A tyrosine on a helix of the target, a YlbF family regulator from Eubacteriales, offers both an aromatic face and a hydrogen-bonding hydroxyl to a three-helix minibinder of 69 residues. All structures and binding effects described here are model predictions, and none has been measured.

Target sequence: MNPYDLAHQLAHALAQSDEYQQFQALKERINADENAKKMVDAYKKEQFKMQAAVLSGKPADPELMENLKRMGLVMQYNQDISAYLMAEYRMNQLMSDIFKILGDAVQIDLGFLENQEG

Starting binder: QRSVEEIFEEPRRHFSLLPERLRRGMERLRRKMIREVKKAGEDNEFLIFLYKHRLYNVFLIVLIHYLSQ

That tyrosine is the target's Tyr89. The binder's third helix runs past it and the target's Tyr43, while its first helix meets the target's Asp97 and Phe99, and its second meets Val54, Leu55 and Met65. Every replacement is made in the binder and judged against the baseline, the best design so far.

## Trial 1

Does the binder hold on more tightly with glycine 25 to leucine, phenylalanine 49 to isoleucine, lysine 52 to methionine and leucine 60 to glutamine? Seemingly not; its predicted grip loosens greatly.

On the third helix, Ile49 loses the target's Leu85, and Gln60 gives up the target's Phe99 while hydrogen bonding to the backbone of Asn92. The binder's Leu25 and Met52 reach nothing new. Lost hydrophobic packing is a plausible cause, though no single replacement can be blamed.

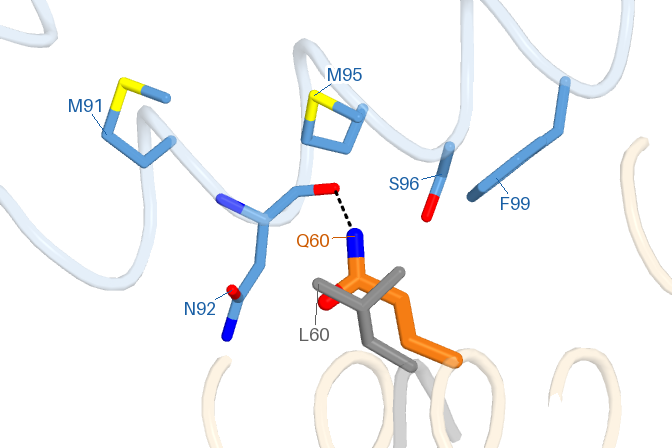
Leucine 60 to glutamine near the target's Asn92 and Phe99, with the old side chain gray, the new one orange and target residues blue. The close-ups each come from a single predicted structure, whose polar contacts are dashed; the text counts only contacts that most of the models share.

## Trial 2

Which way does affinity move with phenylalanine 46 to proline and histidine 53 to glutamine? Sharply downward, by prediction.

The binder's Phe46 lies against the target's Gly72, Met75, Gln76 and Ser82, whereas proline only grazes Gln76. Gln53 keeps histidine's hydrogen bond to the target's Glu88 but loses Tyr43 and Leu85. The binder also shifts, perhaps because two rings that seat its third helix are gone.

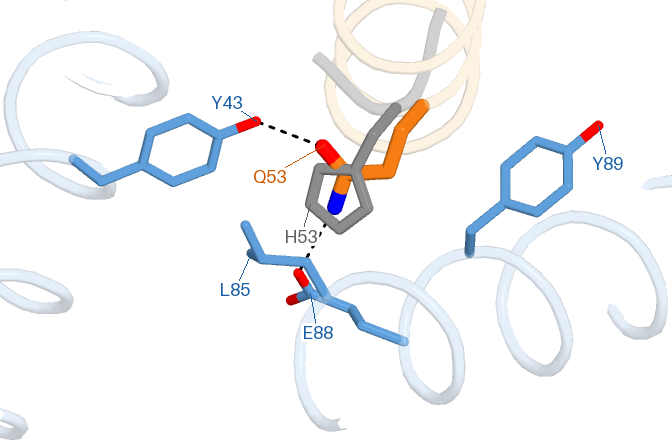
Histidine 53 to glutamine beside the target's Tyr43, Leu85, Glu88 and Tyr89.

## Trial 3

Is lysine 32 to alanine positive, negative or null for predicted affinity? Positive, most likely.

Lysine on the second helix packs against the target's Met65, which alanine scarcely reaches. Elsewhere, the binder's Arg28 meets the target's Pro59, and its Lys52 hydrogen bonds to Tyr89, while other contacts lapse. The local contacts do not explain the gain, though alanine does favor a helix. Ala32 joins the baseline.

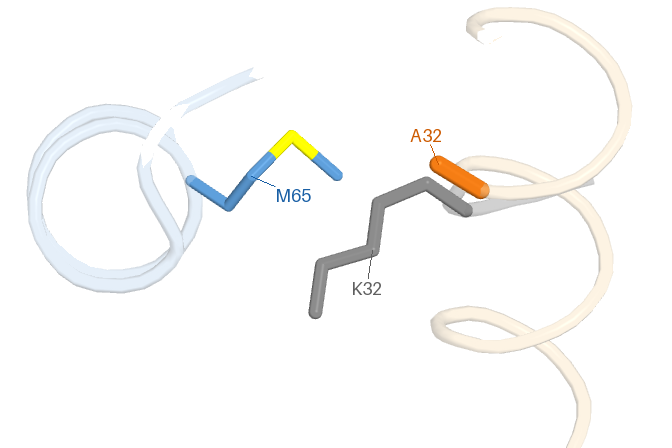
Lysine 32 to alanine next to the target's Met65.

## Trial 4

Do leucine 17 to aspartate, phenylalanine 46 to threonine, valine 58 to histidine and leucine 60 to glutamine leave binding intact? No, they are predicted to impair it severely.

The old side chains cover target patches around Phe99, Gly72 and Met50. With all four turned polar, no reliable bound arrangement emerges, so there are no new contacts to read. Too much hydrophobic surface probably disappears at once.

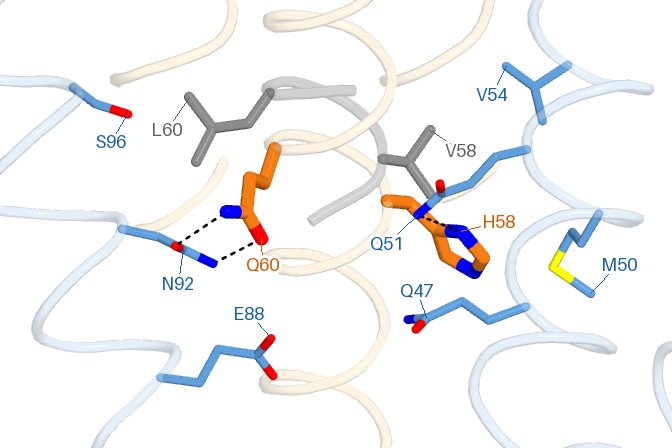
Leucine 60 to glutamine and valine 58 to histidine, with the target's Met50, Gln51, Asn92 and Ser96.

## Trial 5

Does the leucine 47 to valine variant bind more tightly than the baseline? No, less tightly in the model.

Leucine, early in the third helix, rests on the target's Lys69. Valine loses that contact and merely brushes Leu73. Its shorter reach and weaker taste for helices may both count.

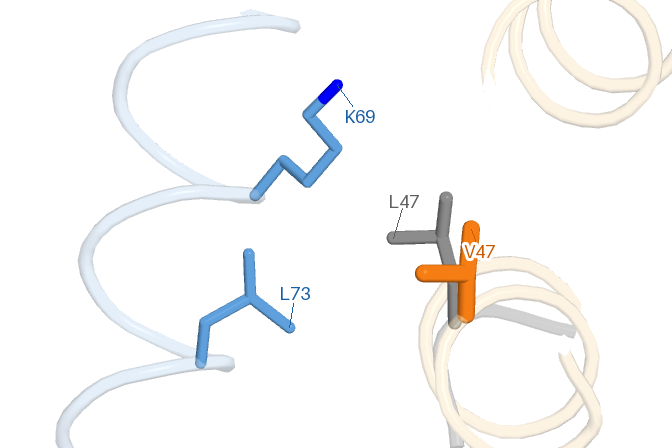
Leucine 47 to valine near the target's Lys69 and Leu73.

## Trial 6

Does the binder grip more firmly with arginine 54 to isoleucine and isoleucine 61 to arginine? Seemingly yes, as modelled.

On the third helix, Ile54 trades arginine's hydrogen bond to the target's Tyr43 for packing on it, and keeps Gln47 and Leu68. The binder's His53 now hydrogen bonds to that tyrosine. Arg61 still packs on the target's Gln51, although near the like charge of Lys44. A better nonpolar fit at 54 may be the reason, but the pair is tested together, and both enter the baseline.

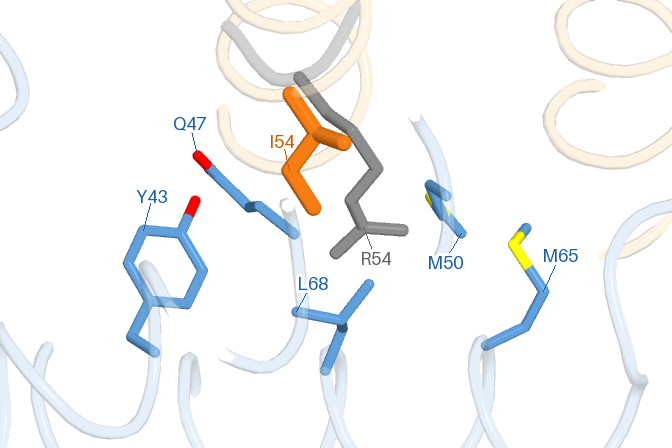
Arginine 54 to isoleucine among the target's Tyr43, Gln47, Met50 and Leu68.

## Trial 7

Where does affinity go with tyrosine 56 to threonine and leucine 60 to asparagine? Nowhere; the prediction stays about level.

Thr56 keeps the target's Tyr89 and Asn92 and hydrogen bonds to Gln93. Asn60 exchanges packing on the target's Met95 and Phe99 for hydrogen bonds to Ser96 and the Asn92 backbone. These bonds may offset the lost packing. The baseline stands.

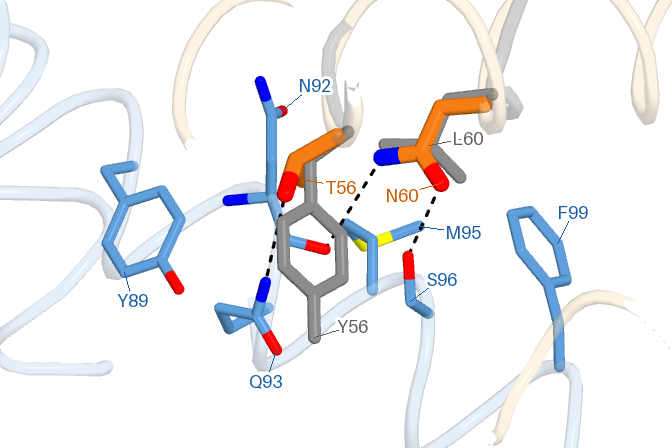
Tyrosine 56 to threonine and leucine 60 to asparagine along the target's Tyr89, Asn92, Gln93, Ser96 and Phe99.

## Trial 8

How does isoleucine 54 to lysine rate for predicted affinity? Negative, most likely.

Lysine retains isoleucine's partners on the target, adds Met50, and hydrogen bonds to Gln47 and the Tyr43 backbone. Burying a charge among largely nonpolar neighbors probably costs more than those bonds repay, which also fits the gain when arginine leaves this position.

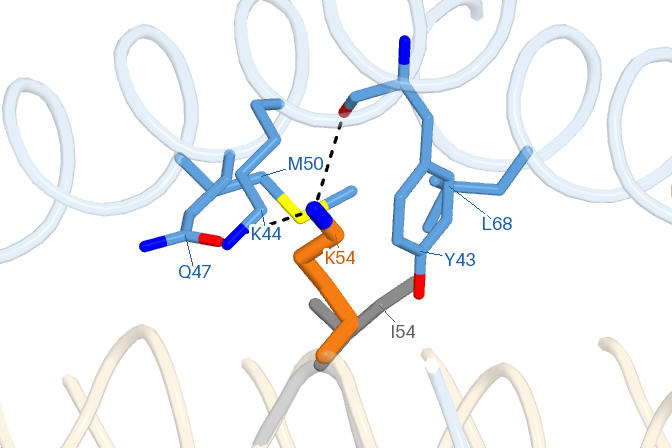
Isoleucine 54 to lysine among the target's Tyr43, Gln47, Met50 and Leu68.

## Trial 9

Does binding survive proline 19 to valine, glycine 25 to glutamate, phenylalanine 49 to tyrosine and leucine 60 to methionine? It is predicted to suffer badly.

Val19, in the loop after the first helix, loses proline's contact with the target's Glu114. Tyr49 replaces packing on the target's Leu85 with hydrogen bonds to its backbone and that of Met86. Glu25 reaches the target's Gly57, and Met60 keeps most of leucine's partners. A disturbed loop or a crowded hydroxyl could be responsible.

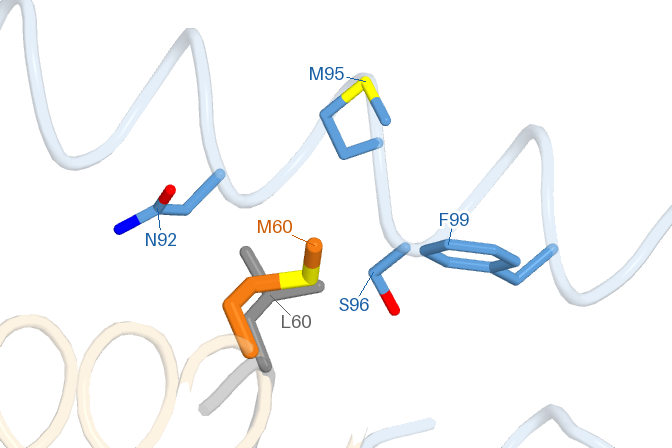
Leucine 60 to methionine beside the target's Asn92, Met95, Ser96 and Phe99.

## Trial 10

With histidine 53 to alanine and leucine 67 to phenylalanine, is binding tighter than the baseline's? No, it is computed to be about as tight.

Ala53 loses hydrogen bonds to the target's Tyr43 and Glu88, touching only Tyr89. Near the binder's end, Phe67 reaches the target's Phe99 and Leu110, where leucine has no lasting contact. A gain may cancel a loss, or His53 may matter less than its contacts suggest. Neither replacement is kept.

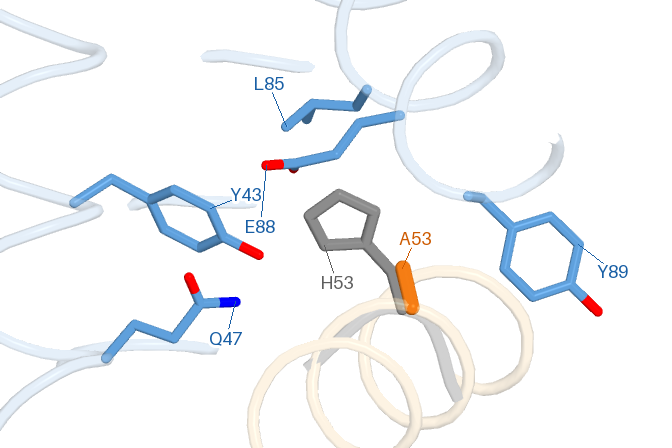
Histidine 53 to alanine near the target's Tyr43, Glu88 and Tyr89.

## Trial 11

Is the hold stronger after glutamate 10 to aspartate, proline 19 to tyrosine, phenylalanine 46 to glutamate and lysine 52 to arginine? Seemingly not; the modelled hold is far weaker.

Glu46 keeps the target's Gln76 but abandons Gly72 and Leu73, a patch that seems better suited to a ring. Asp10 loses the hydrogen bond to the target's Gln93, Tyr19 moves onto its Asp109 and Phe112, and Arg52 copies lysine's contacts. The first helix also loses contacts, so the damage may have several sources.

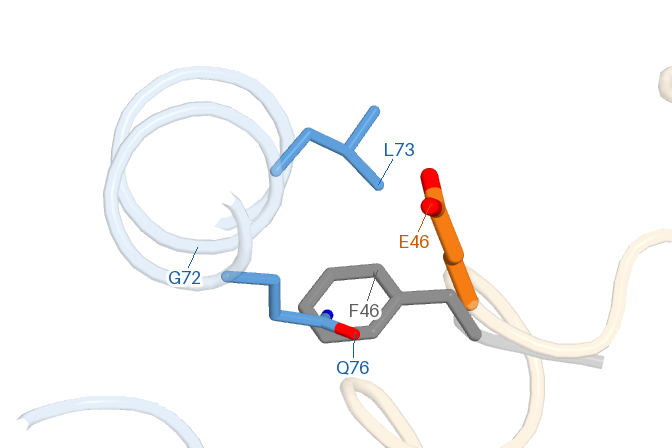
Phenylalanine 46 to glutamate facing the target's Gly72, Leu73 and Gln76.

## Trial 12

In which direction do leucine 22 to lysine, isoleucine 54 to valine, tyrosine 56 to phenylalanine and leucine 60 to alanine push affinity? Downward, the model says.

The binder's Lys22, Val54 and Phe56 keep their predecessors' partners, but Ala60 loses hold of the target's Asn92, Met95, Ser96 and Phe99. Unlike asparagine, alanine offers no side-chain hydrogen bonds in return, making it a likely contributor.

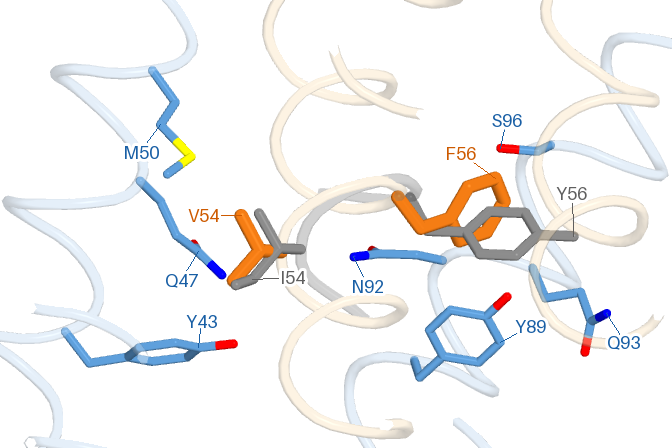
Tyrosine 56 to phenylalanine and isoleucine 54 to valine, with the target's Tyr43, Gln47, Tyr89 and Gln93.

## Trial 13

Are histidine 14 to tyrosine, arginine 31 to glutamate, glutamate 36 to aspartate and asparagine 57 to serine together positive, negative or null? Most likely positive for predicted affinity.

On the first helix, Tyr14 preserves histidine's contacts and adds packing on the target's Asp97, with which the binder's Arg13 regains a salt bridge. Asp36 forms another with the target's Lys69. Ser57 keeps a hydrogen bond to the target's Asn92 but loses Gln47, and position 31 stays off the interface. Better charge pairing may help, though the credit cannot be divided. All four join the baseline.

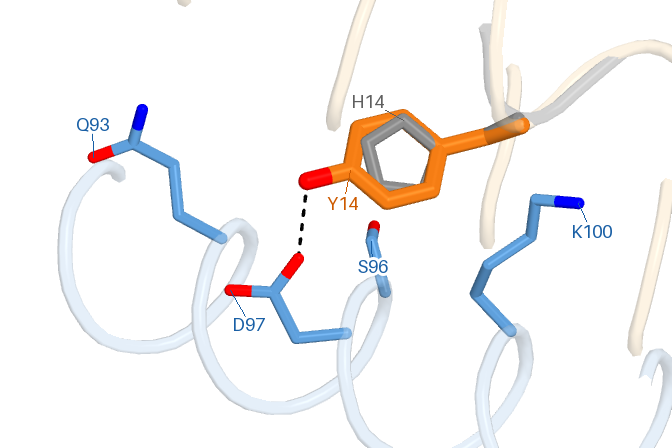
Histidine 14 to tyrosine against the target's Ser96, Asp97 and Lys100.

## Trial 14

Do leucine 18 to phenylalanine and phenylalanine 49 to asparagine preserve binding? No, they are expected to weaken it.

Loop position 18 makes no stable target contact either way. Asn49, however, loses the target's Leu85, Met86 and Tyr89 altogether. A small polar side chain probably cannot cover this greasy patch.

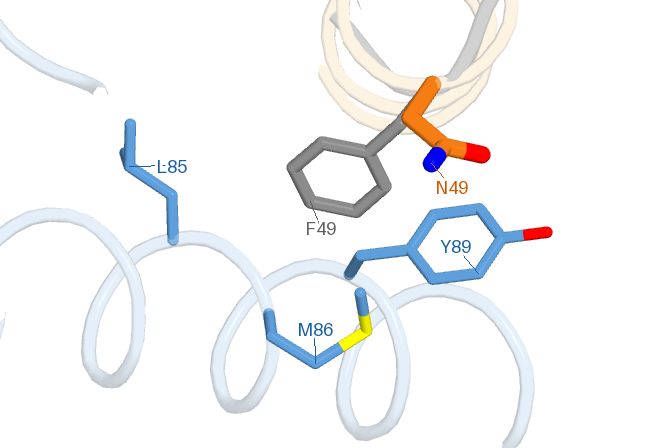
Phenylalanine 49 to asparagine opposite the target's Leu85, Met86 and Tyr89.

## Trial 15

Does a variant with glycine 25 to isoleucine and leucine 63 to isoleucine bind more tightly than the baseline? No, less tightly by prediction.

Ile63 still touches the target's Phe99. Ile25 adds packing on the target's Val54 and Gly57, but the binder's Leu22 slips off Leu55 and its Arg28 loses a hydrogen bond to the Gly57 backbone. Added bulk may displace the second helix.

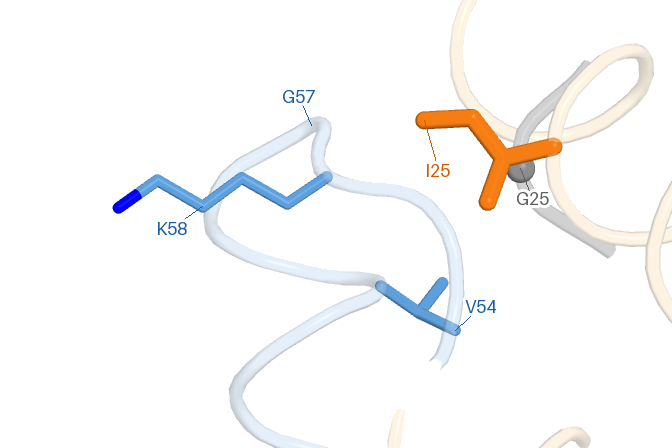
Glycine 25 to isoleucine near the target's Val54 and Gly57.

## Trial 16

Does the grip tighten with proline 19 to leucine and lysine 52 to arginine? Seemingly not; the computed grip is much looser.

Leu19 packs on the target's Gly111 and Glu114, where proline makes only glancing contact. Arg52 keeps the hydrogen bond to the target's Tyr89 but loses the packing. The contacts hardly explain so large a drop; proline's rigidity may help shape the loop.

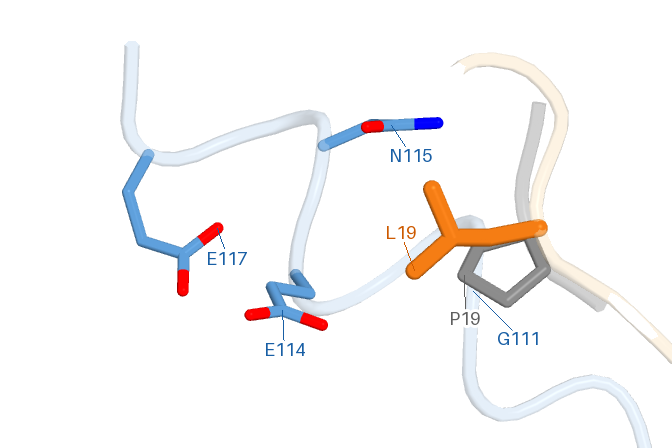
Proline 19 to leucine beside the target's Gly111 and Glu114.

## Trial 17

Which way does affinity shift with leucine 22 to methionine and leucine 60 to valine? Neither way to speak of, in the model.

Met22 takes over packing on the target's Leu55. Val60 keeps the target's Asn92 but loses Met95 and Phe99, so reaching those two is apparently not essential. The baseline is unchanged.

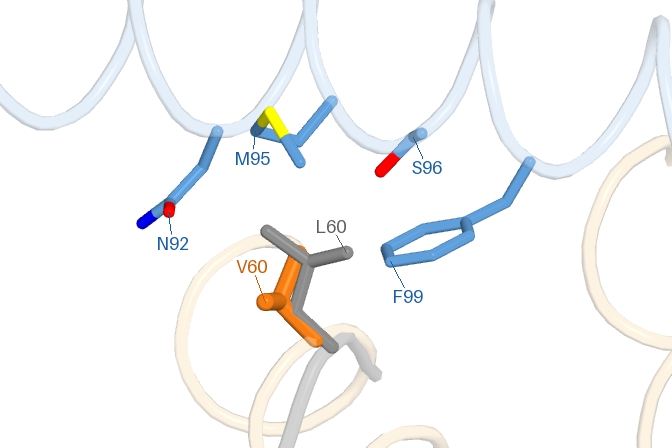
Leucine 60 to valine near the target's Asn92, Met95 and Phe99.

## Trial 18

What is the verdict on glycine 25 to leucine, arginine 28 to aspartate, lysine 52 to glycine and tyrosine 56 to histidine? Most likely negative for predicted affinity.

Gly52 and His56 both largely let go of the target's Tyr89, although histidine hydrogen bonds to Ser96. Asp28 loses the bond to the target's Gly57, and with Leu25 present, the binder's Leu22 again leaves Leu55. Uncovering the tyrosine and crowding the second helix may both contribute.

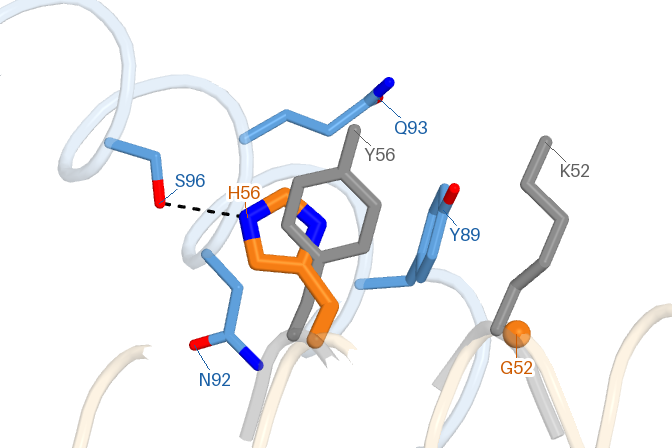
Tyrosine 56 to histidine and lysine 52 to glycine, with the target's Tyr89, Gln93 and Ser96.

## Trial 19

Do leucine 22 to valine and tyrosine 66 to glutamine leave binding intact? Yes, predicted binding is essentially untouched.

Val22 still packs on the target's Leu55, and position 66 only skims the target as either residue. Both sites seem tolerant, but neither replacement is kept.

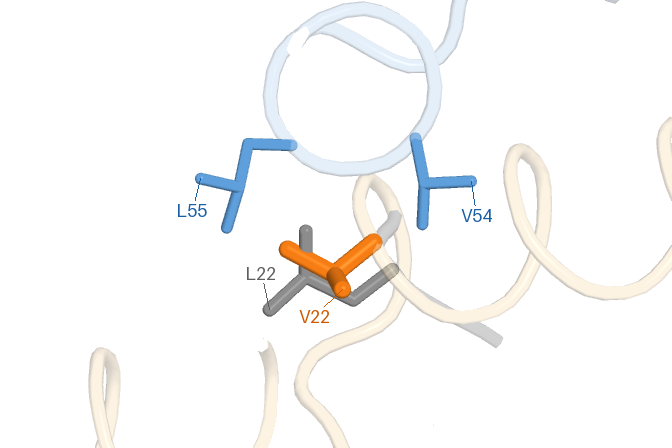
Leucine 22 to valine next to the target's Val54 and Leu55.

## The resulting design

The best design comes from trial 13 and carries Tyr14, Glu31, Ala32, Asp36, Ile54, Ser57 and Arg61. It is predicted to bind far better than the starting binder, with a confidently modelled interface.

Final binder: QRSVEEIFEEPRRYFSLLPERLRRGMERLREAMIRDVKKAGEDNEFLIFLYKHILYSVFLRVLIHYLSQ

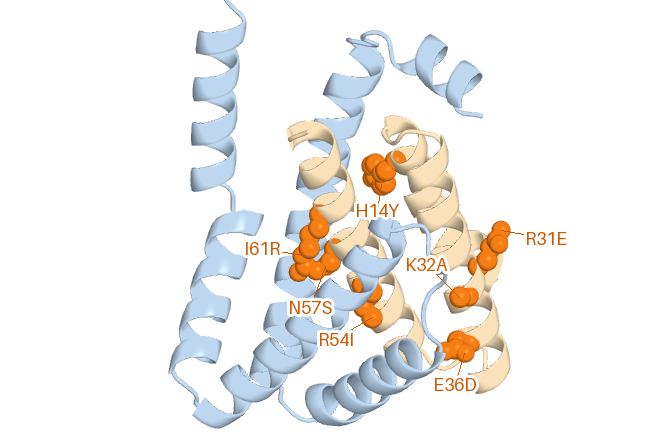
The whole final complex, with the target pale blue, the binder pale orange and side chains that differ from the start as orange spheres.

## What this target wants

The predictions favor a largely hydrophobic third helix. The clearest evidence, from single replacements, supports leucine over valine at binder position 47, against the target's Lys69, and isoleucine over lysine at 54, against Tyr43 and Leu68. Grouped replacements point to phenylalanine at 46, over the target's Gly72, and at 49, over Leu85, Met86 and Tyr89, with the binder's Lys52 and Tyr56 also covering that tyrosine. Leucine suits position 60, though valine and asparagine are tolerated in the combinations tried.

Away from that helix, the predictions favor alanine at 32 and, as part of a group, Tyr14 against the target's Asp97 and Asp36 paired with its Lys69. Binder position 22 accepts several hydrophobic side chains against the target's Leu55.

They disfavor a positive charge at 54 and turning several hydrophobic contacts polar at once. Every variant replacing the binder's Pro19 or Gly25 also fares worse, although always alongside other replacements, so both are best kept even where a larger side chain would touch more of the target.